Reshaping a minibinder against the chaperone CesT

The starting design is an 87-residue, three-helix minibinder that lays its first helix across the Tir chaperone protein (CesT) of Vibrio mangrovi.

Target sequence: MLHHQQIRSMIERQLSHPGLFDSSGKACYQNPDGHGCFLWIPEGEPVIYIYGCLLDIEPRVDGQLLAHALALNLEREMSGSGAIALNTQTHQLVFRMTYPVQRDTNITPLITQFLNRLVQLRQELQQGRGGRGKPSSGRERQTVPVFLQSGSLAWLHQTD

Starting binder: NQSDQQEMFQMYNFLQAAAQIISALVEQTGGKDKELKKLAKEFQEYFDYFSEKFFEGGADFEEMERIFEELMKIRKEFLKEYEKAQQ

Here is the predicted structure of the unmutated complex.
């Protein structure tokens, strides 16, 4: 069983970024192209969350964009690894992925895949809006969305 | 197996996100509120059942896959009805 600090250290070494995670297991990561995402390793769960903001949205007036996001939610084509979610507290569409962390996990290709998809989804959603609204900043100062803090994560610690 | 559990978790993650967006769309639209509300209720009921089985810890993967596919059908029907309500 990997402990929280071992997971953080492993990922920091893989990314050649000592001190990437803060004491609560949160990090902001940016690739050389300037595309950013957030990483979160919760206490007591051997998982990593990768998430990023897609677009600011007002749910009361952006129904067409919400319907487009629901249609674009491509989890099956992405091997079940990601979902477009609505953060009602920040009024943002968020793309999120969750990966179990094991001793042989290599995070670099997972982050690369995530960032490529995040950029693609941002473009598709902006085209559907017709240029209205600003894309979310690539620096994402957002905290972990509330729905990611639910007890649903306890399932991943269950053993046979 | 462990691969099945990971896939079921990803299904759950996707379904939860879809349920949130469907709920927001019902709240936002004034078109065919009755039919959209019916589909959203049906989606939520199947998702609640999926969630219950997922957290029990002994769910049969093929059963969960069937429930997931039914939820995807309801999502497609919801989108069809939403498009009609916008016209």
């Amino acid at each position: 069983m990997l402990h929280h600090q071992q997971i953080r250290s492993m990922i920091e070494r893989q990314l050649s970024h000592p001190g990437l995670f803060d004491s609560s297991g949160k990090a902001c990561y940016q690739n050389p192209d300037g595309h950013g995402c957030f990483l979160w390793i919760p206490e007591g769960e051997p998982v990593i969350y990768i998430y990023g903001c897609l677009l600011d949205i007002e749910p009361r007036v952006d129904g067409q964009l919400l319907a487009h996001a629901l249609a674009l939610n491509l989890e099956r084509e992405m091997s079940g690894s990601g979902a477009i979610a609505l953060n009602t507290q920040t009024h943002q569409l968020v793309f999120r992925m969750t990966y179990p962390v094991q001793r042989d996990t290599n995070i670099t290709p997972l982050i690369t895949q995530f960032l490529n998809r995040l950029v693609q989804l941002r473009q598709e959603l902006q085209q559907g809006r017709g240029g209205r609204g600003k894309p979310s900043s690539g620096r994402e100062r957002q905290t972990v969305p509330v729905f990611l803090q639910s007890g649903s994560l306890a399932w991943l610690h269950q053993t046979d | 197996n462990q691969s099945d559990q990971q896939e079921m978790f990803q299904m759950y993650n996707f379904l939860q996100a879809a349920a949130q967006i469907i709920s927001a769309l019902v709240e936002q639209t004034g078109g065919k509120d009755k039919e959209l509300k019916k589909l959203a209720k049906e989606f939520q009921e199947y998702f609640d059942y999926f969630s219950e089985k997922f957290f029990e810890g002994g769910a049969d993967f093929e059963e969960m896959e069937r429930i997931f596919e039914e939820l995807m059908k309801i999502r497609k029907e919801f989108l069809k009805e939403y498009e009609k309500a916008q016209q």

On the binder's helix 1, Asn13 and Gln16 hydrogen-bond to Arg96 on a target strand, while Ile21, Ile22 and Leu25 rest on a target helix bearing Leu66, Ala67 and Leu70. Binder helix 3 leans on that same helix, and helix 2 reaches target Trp155. All structures and binding effects here are computed predictions, not measurements.

Each trial makes substitutions in the working design, the best binder so far.

Q: Binder Gln28, on helix 1, lies against target Arg60 and Gly63. Does Gln28Asn make a better binder?

A: Yes, it is predicted to, and it enters the working design. Asn28 hydrogen-bonds to the backbone of target Pro59 and Arg60. Being one carbon shorter probably puts its amide in better register with this loop.

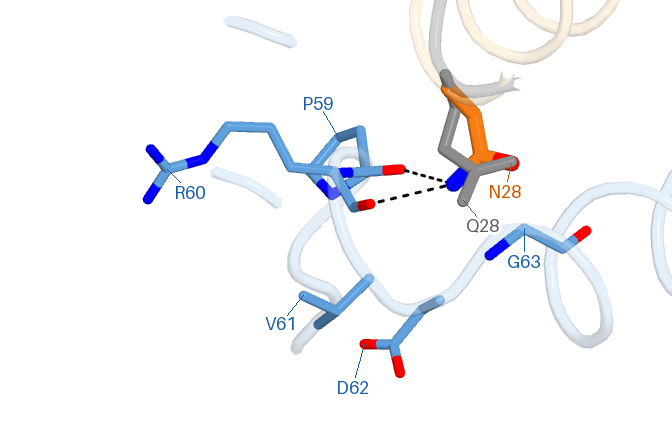
Gln28Asn beside target Pro59, Arg60 and Gly63, with the old side chain gray, the new one orange and target residues blue. In every panel, a dashed line is a polar contact in that particular model; a bond that most other predictions lack is treated as absent in the text.

Q: Binder Leu79, on helix 3, sits on target Ala67, Leu70 and Ala71, while Glu56 on helix 2 has no lasting contact. What do Glu56Gln and Leu79Tyr do to target engagement?

A: Predicted engagement is far weaker, and the pair is dropped. Gln56 stays clear, Tyr79 keeps the alanines but loses target Leu70, and binder Phe9 leaves target Trp155. A bulky, polar-tipped ring may fit this hydrophobic patch poorly, though neither substitution is tested alone.

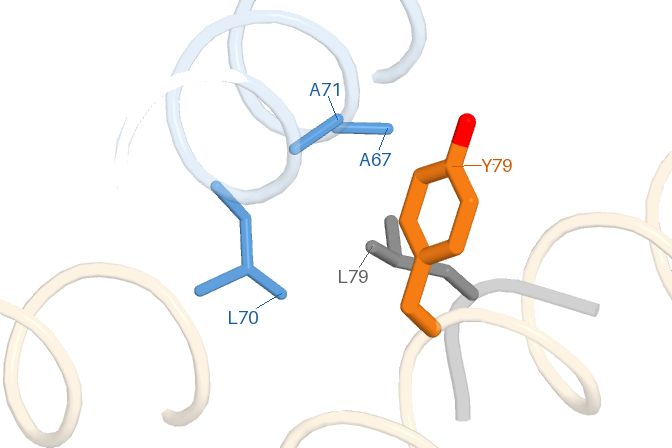
Leu79Tyr with target Ala67, Leu70 and Ala71.

Q: Binder Phe54 on helix 2 meets target Trp155, and Tyr82 on helix 3 covers target Gly63 and Ala67. Does a variant with Phe54Val and Tyr82Thr bind more tightly?

A: No, modelled binding is essentially unchanged, so the working design stands. Val54 loses its hold and Thr82 only grazes target Ala67. New contacts elsewhere, including binder Phe78 on target Leu70, may compensate.

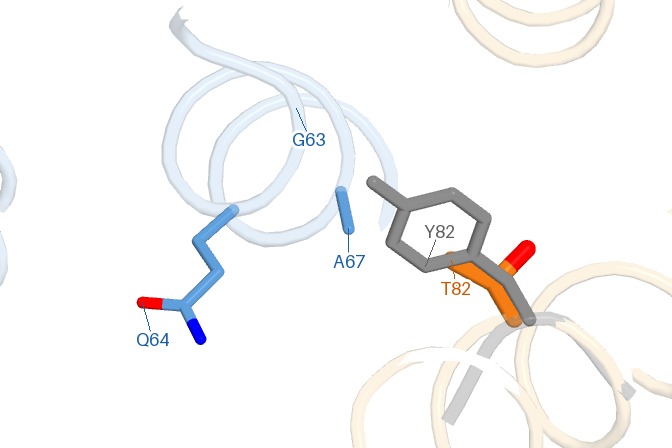
Tyr82Thr with target Gly63, Gln64 and Ala67.

Q: Binder Gln16 hydrogen-bonds to target Arg96, and Arg75 on helix 3 lies across target Leu70 and Leu74. Could Gln16Leu with Arg75Phe boost affinity?

A: No, the pair is expected to reduce it and is discarded. Leu16 cannot make the hydrogen bond. Phe75 still meets both leucines, but binder Ile22 loses target Leu70. The cost could come from either substitution or from their combination.

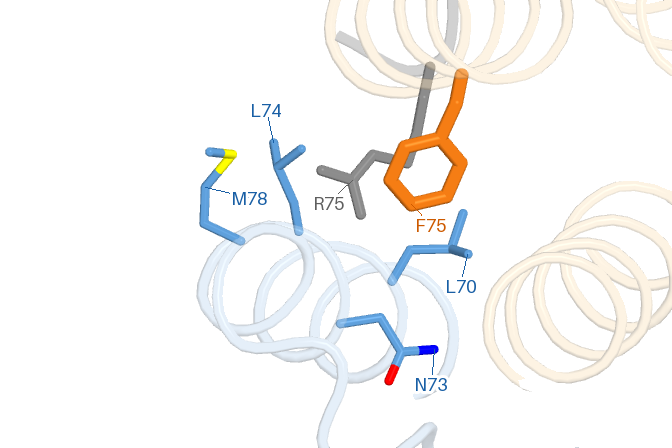
Arg75Phe with target Leu70, Asn73 and Leu74.

Q: Binder Asn28 bonds to the backbone of target Pro59 and Arg60. Would one anticipate weaker binding from Asn28Gly?

A: Yes, weaker binding is predicted, and Asn28 stays. Glycine merely brushes the loop and has no side chain to bond with, which supports the idea that the amide matters.

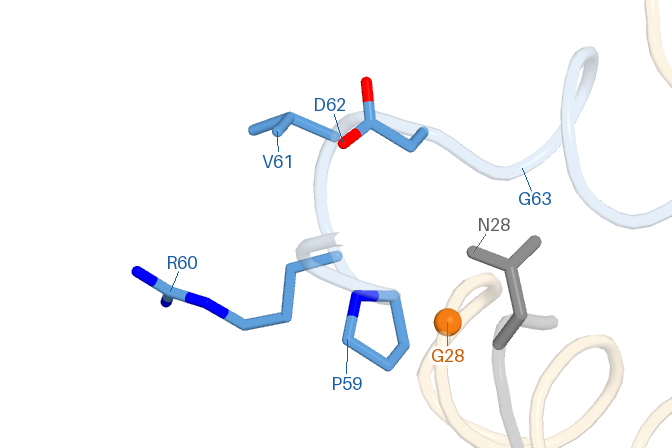
Asn28Gly with target Pro59, Arg60 and Gly63.

Q: Binder Leu25, on helix 1, nestles against target Gly63, Leu66 and Ala67, while Gln16 bonds to target Arg96. Do Gln16Trp and Leu25Ile improve the binder?

A: No, it is predicted to be no different, and neither is kept. Trp16 trades the hydrogen bond for contact with target Phe147, and Ile25 retains target Leu66 and Ala67. Binder Tyr82 gains hydrogen bonds to the target backbone, so gains may offset losses.

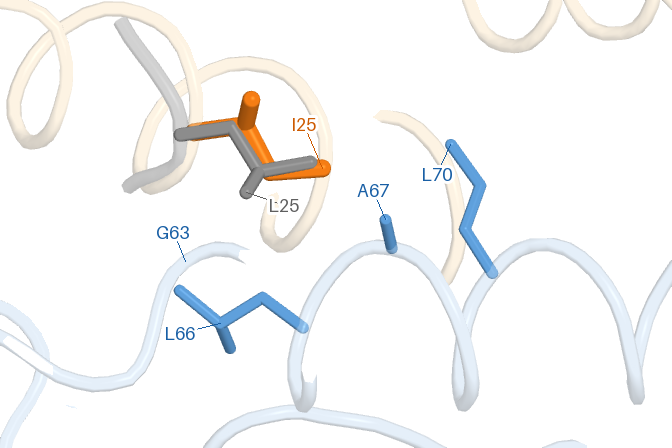
Leu25Ile with target Gly63, Leu66 and Ala67.

Q: Binder Tyr12, on helix 1, makes no consistent target contact. How does Tyr12Leu affect engagement?

A: The prediction is no real change, so Tyr12 remains. Leu12 just skims target Leu156, suggesting a peripheral position.

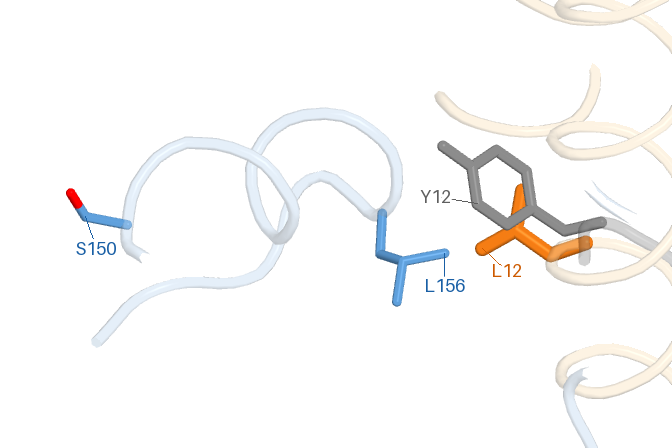
Tyr12Leu with target Ser150 and Leu156.

Q: Binder Gln20 on helix 1 lightly touches target Leu86 and Phe147, and Phe55 on helix 2 grazes target Ser152, Trp155 and Gln158. Do Gln20Glu and Phe55Tyr give tighter binding?

A: Yes, computed binding is tighter, and both are carried forward. Their contacts are faint: Glu20 with target Ala85, Leu86 and Arg96, and Tyr55 with target Leu156. Binder Asn13 gains a hydrogen bond to the backbone of target Arg96. A negative charge near that arginine plausibly helps, but the two substitutions' effects cannot be separated.

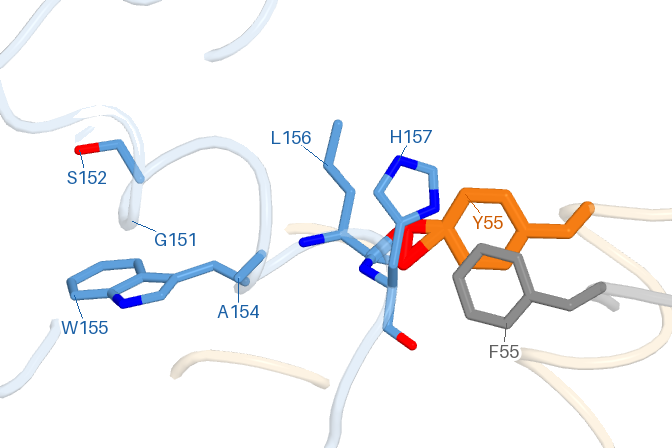
Phe55Tyr with target Ser152, Trp155 and Leu156.

Q: On binder helix 3, Glu69 has no steady partner on the target and Gln86 brushes target Gln64. Could Glu69Pro with Gln86Leu strengthen binding?

A: No, it is expected to stay level, and neither is adopted. Leu86 settles against target Gln64, apparently to little effect. Pro69 stays off the interface, though proline generally risks disrupting a helix.

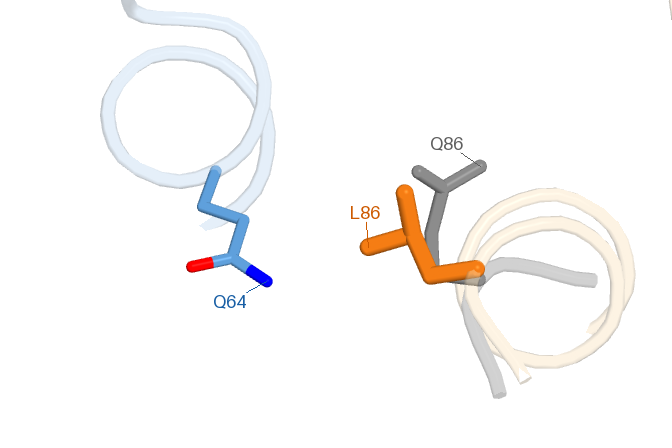
Gln86Leu with target Gln64.

Q: Binder Gln5, early in helix 1, rests on target Pro100. Should Gln5Asp bind less well than the working design?

A: No, comparable binding is predicted, and Gln5 is retained. Asp5 hydrogen-bonds to target Trp155 instead, perhaps an even trade.

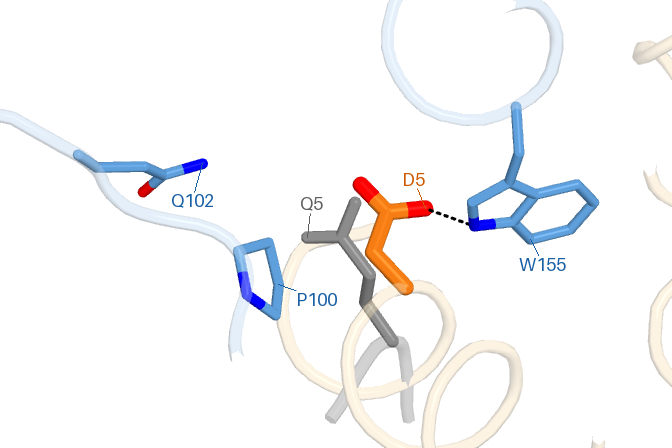
Gln5Asp with target Pro100, Gln102 and Trp155.

Q: Binder Gln6 on helix 1 contacts target Tyr99 and Pro100, and Phe78 on helix 3 only just reaches target Leu70. Do Gln6Ala and Phe78Leu make a better binder?

A: No, the prediction is about the same, and the pair is set aside. Both smaller residues preserve those contacts, so the extra bulk seems dispensable.

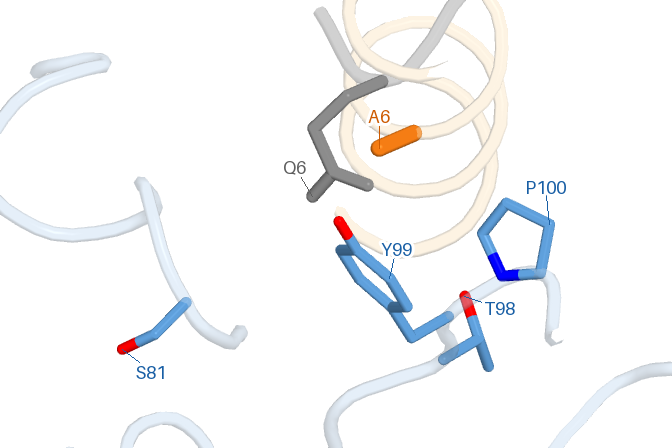
Gln6Ala with target Tyr99 and Pro100.

Q: On binder helix 1, Phe14 lies over target Ser79, Gly82 and Ala83, and Ala24 skims target Leu66 and Leu86. What follows for engagement from Phe14Asn and Ala24Gly?

A: Stronger engagement is predicted, and both join the working design. Asn14 hydrogen-bonds to the backbone of target Asn73, while Gly24 keeps its light contacts. The binder shifts, bringing its Glu20, Glu27 and Asn28 against target Leu86, Pro59 and Gly63, respectively. Smaller side chains may let the helix seat better, though neither substitution can be credited alone.

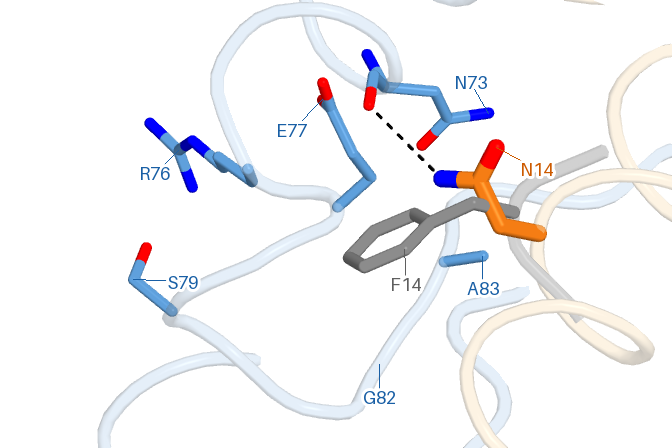
Phe14Asn with target Asn73, Ser79, Gly82 and Ala83.

Q: Binder Asn13 hydrogen-bonds to both backbone and side chain of target Arg96 and touches target Thr98, while Arg75 spans target Leu70 and Leu74. Does a variant with Asn13Ala and Arg75Glu bind more tightly?

A: No, modelled binding is weaker, and it is rejected. Ala13 only grazes target Ala83 and Thr98, whereas Glu75 keeps both leucines. Binder Asn14 loses its hydrogen bond, and binder Glu27 nears the like charge of target Glu58. Losing the Asn13 bonds is a plausible cause, though not an isolated one.

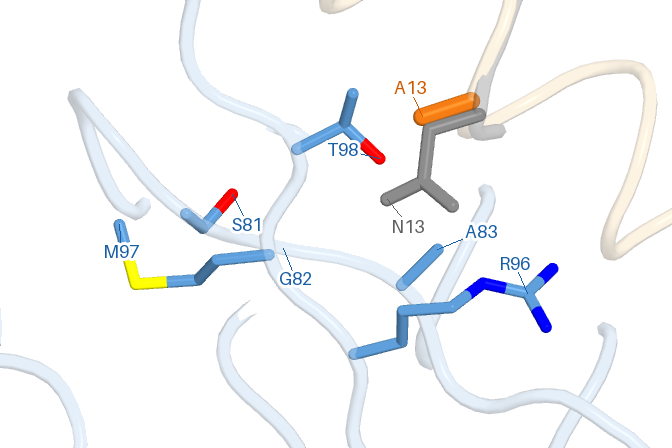
Asn13Ala with target Ala83, Arg96 and Thr98.

Q: Binder Gln44, on helix 2, has no stable target contact, and Arg75 lies on target Leu70 and Leu74. Could Gln44Arg with Arg75Ala raise affinity?

A: No, predicted affinity holds level, and the working design is unchanged. Arg44 finds no partner, Ala75 keeps only target Leu74, and binder Asn14 again loses its hydrogen bond. Neither that bond nor Arg75 appears essential, which points toward Asn13Ala as the previous trial's problem.

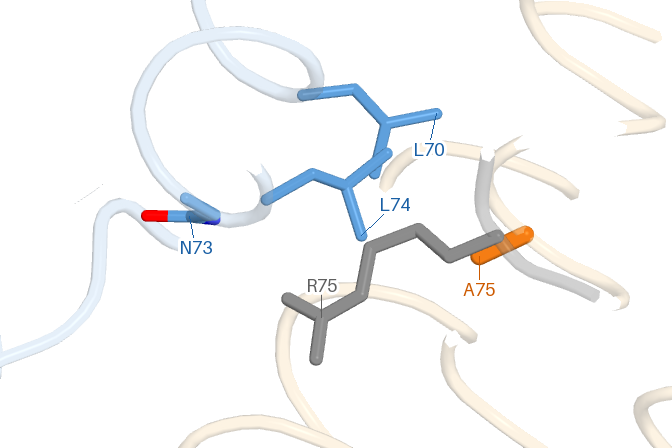
Arg75Ala with target Leu70, Asn73 and Leu74.

Q: Binder Tyr82 covers target Gly63 and Ala67, while Glu52 on helix 2 sits off the interface. Would one expect Glu52Lys with Tyr82Trp to weaken binding?

A: No, similar binding is expected, and neither is kept. Lys52 stays clear, and Trp82 adds contact with target Gln64 without evident benefit.

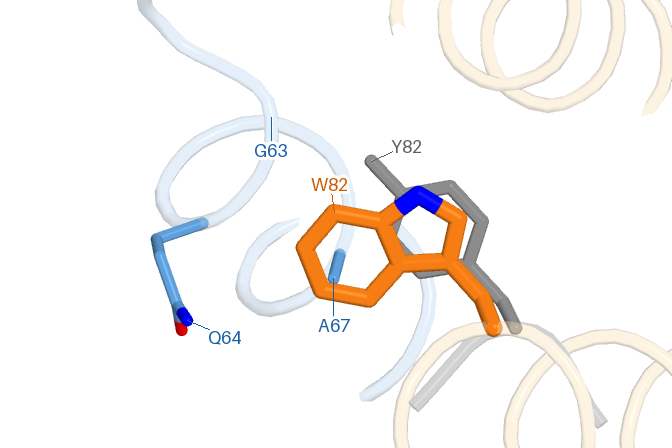
Tyr82Trp with target Gly63, Gln64 and Ala67.

The best design overall carries Phe14Asn, Gln20Glu, Ala24Gly, Gln28Asn and Phe55Tyr, and is predicted to bind far better than the start. In its confidently modelled interface, binder Glu20 forms a salt bridge with target Arg96 and a hydrogen bond to the backbone of target Leu86.

Final binder: NQSDQQEMFQMYNNLQAAAEIISGLVENTGGKDKELKKLAKEFQEYFDYFSEKFYEGGADFEEMERIFEELMKIRKEFLKEYEKAQQ

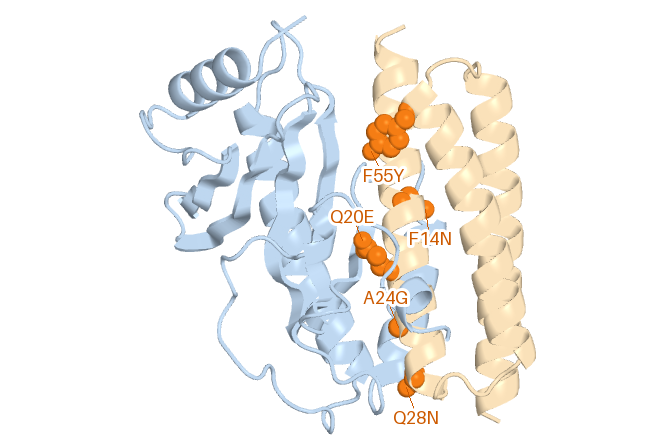
The final complex, with the target pale blue, the binder pale orange and side chains that differ from the start as orange spheres.

For this target, the predictions favor a first helix with a hydrophobic middle and well-placed polar side chains on either side. Binder Ile21, Ile22 and Leu25, joined by Leu79 from helix 3, cover the target helix around Leu66, Ala67 and Leu70. Short amides suit binder position 28, facing the target's Pro59 loop, and position 13, facing target Arg96. Binder Glu20 with Tyr55, and the compact Asn14 with Gly24, are favored as pairs.

The predictions argue against glycine at binder position 28 and, on evidence from paired substitutions, against alanine at 13, tyrosine at 79, and Leu16 combined with Phe75. Extra contact at the rim, from binder positions 82 and 86, appears to buy little.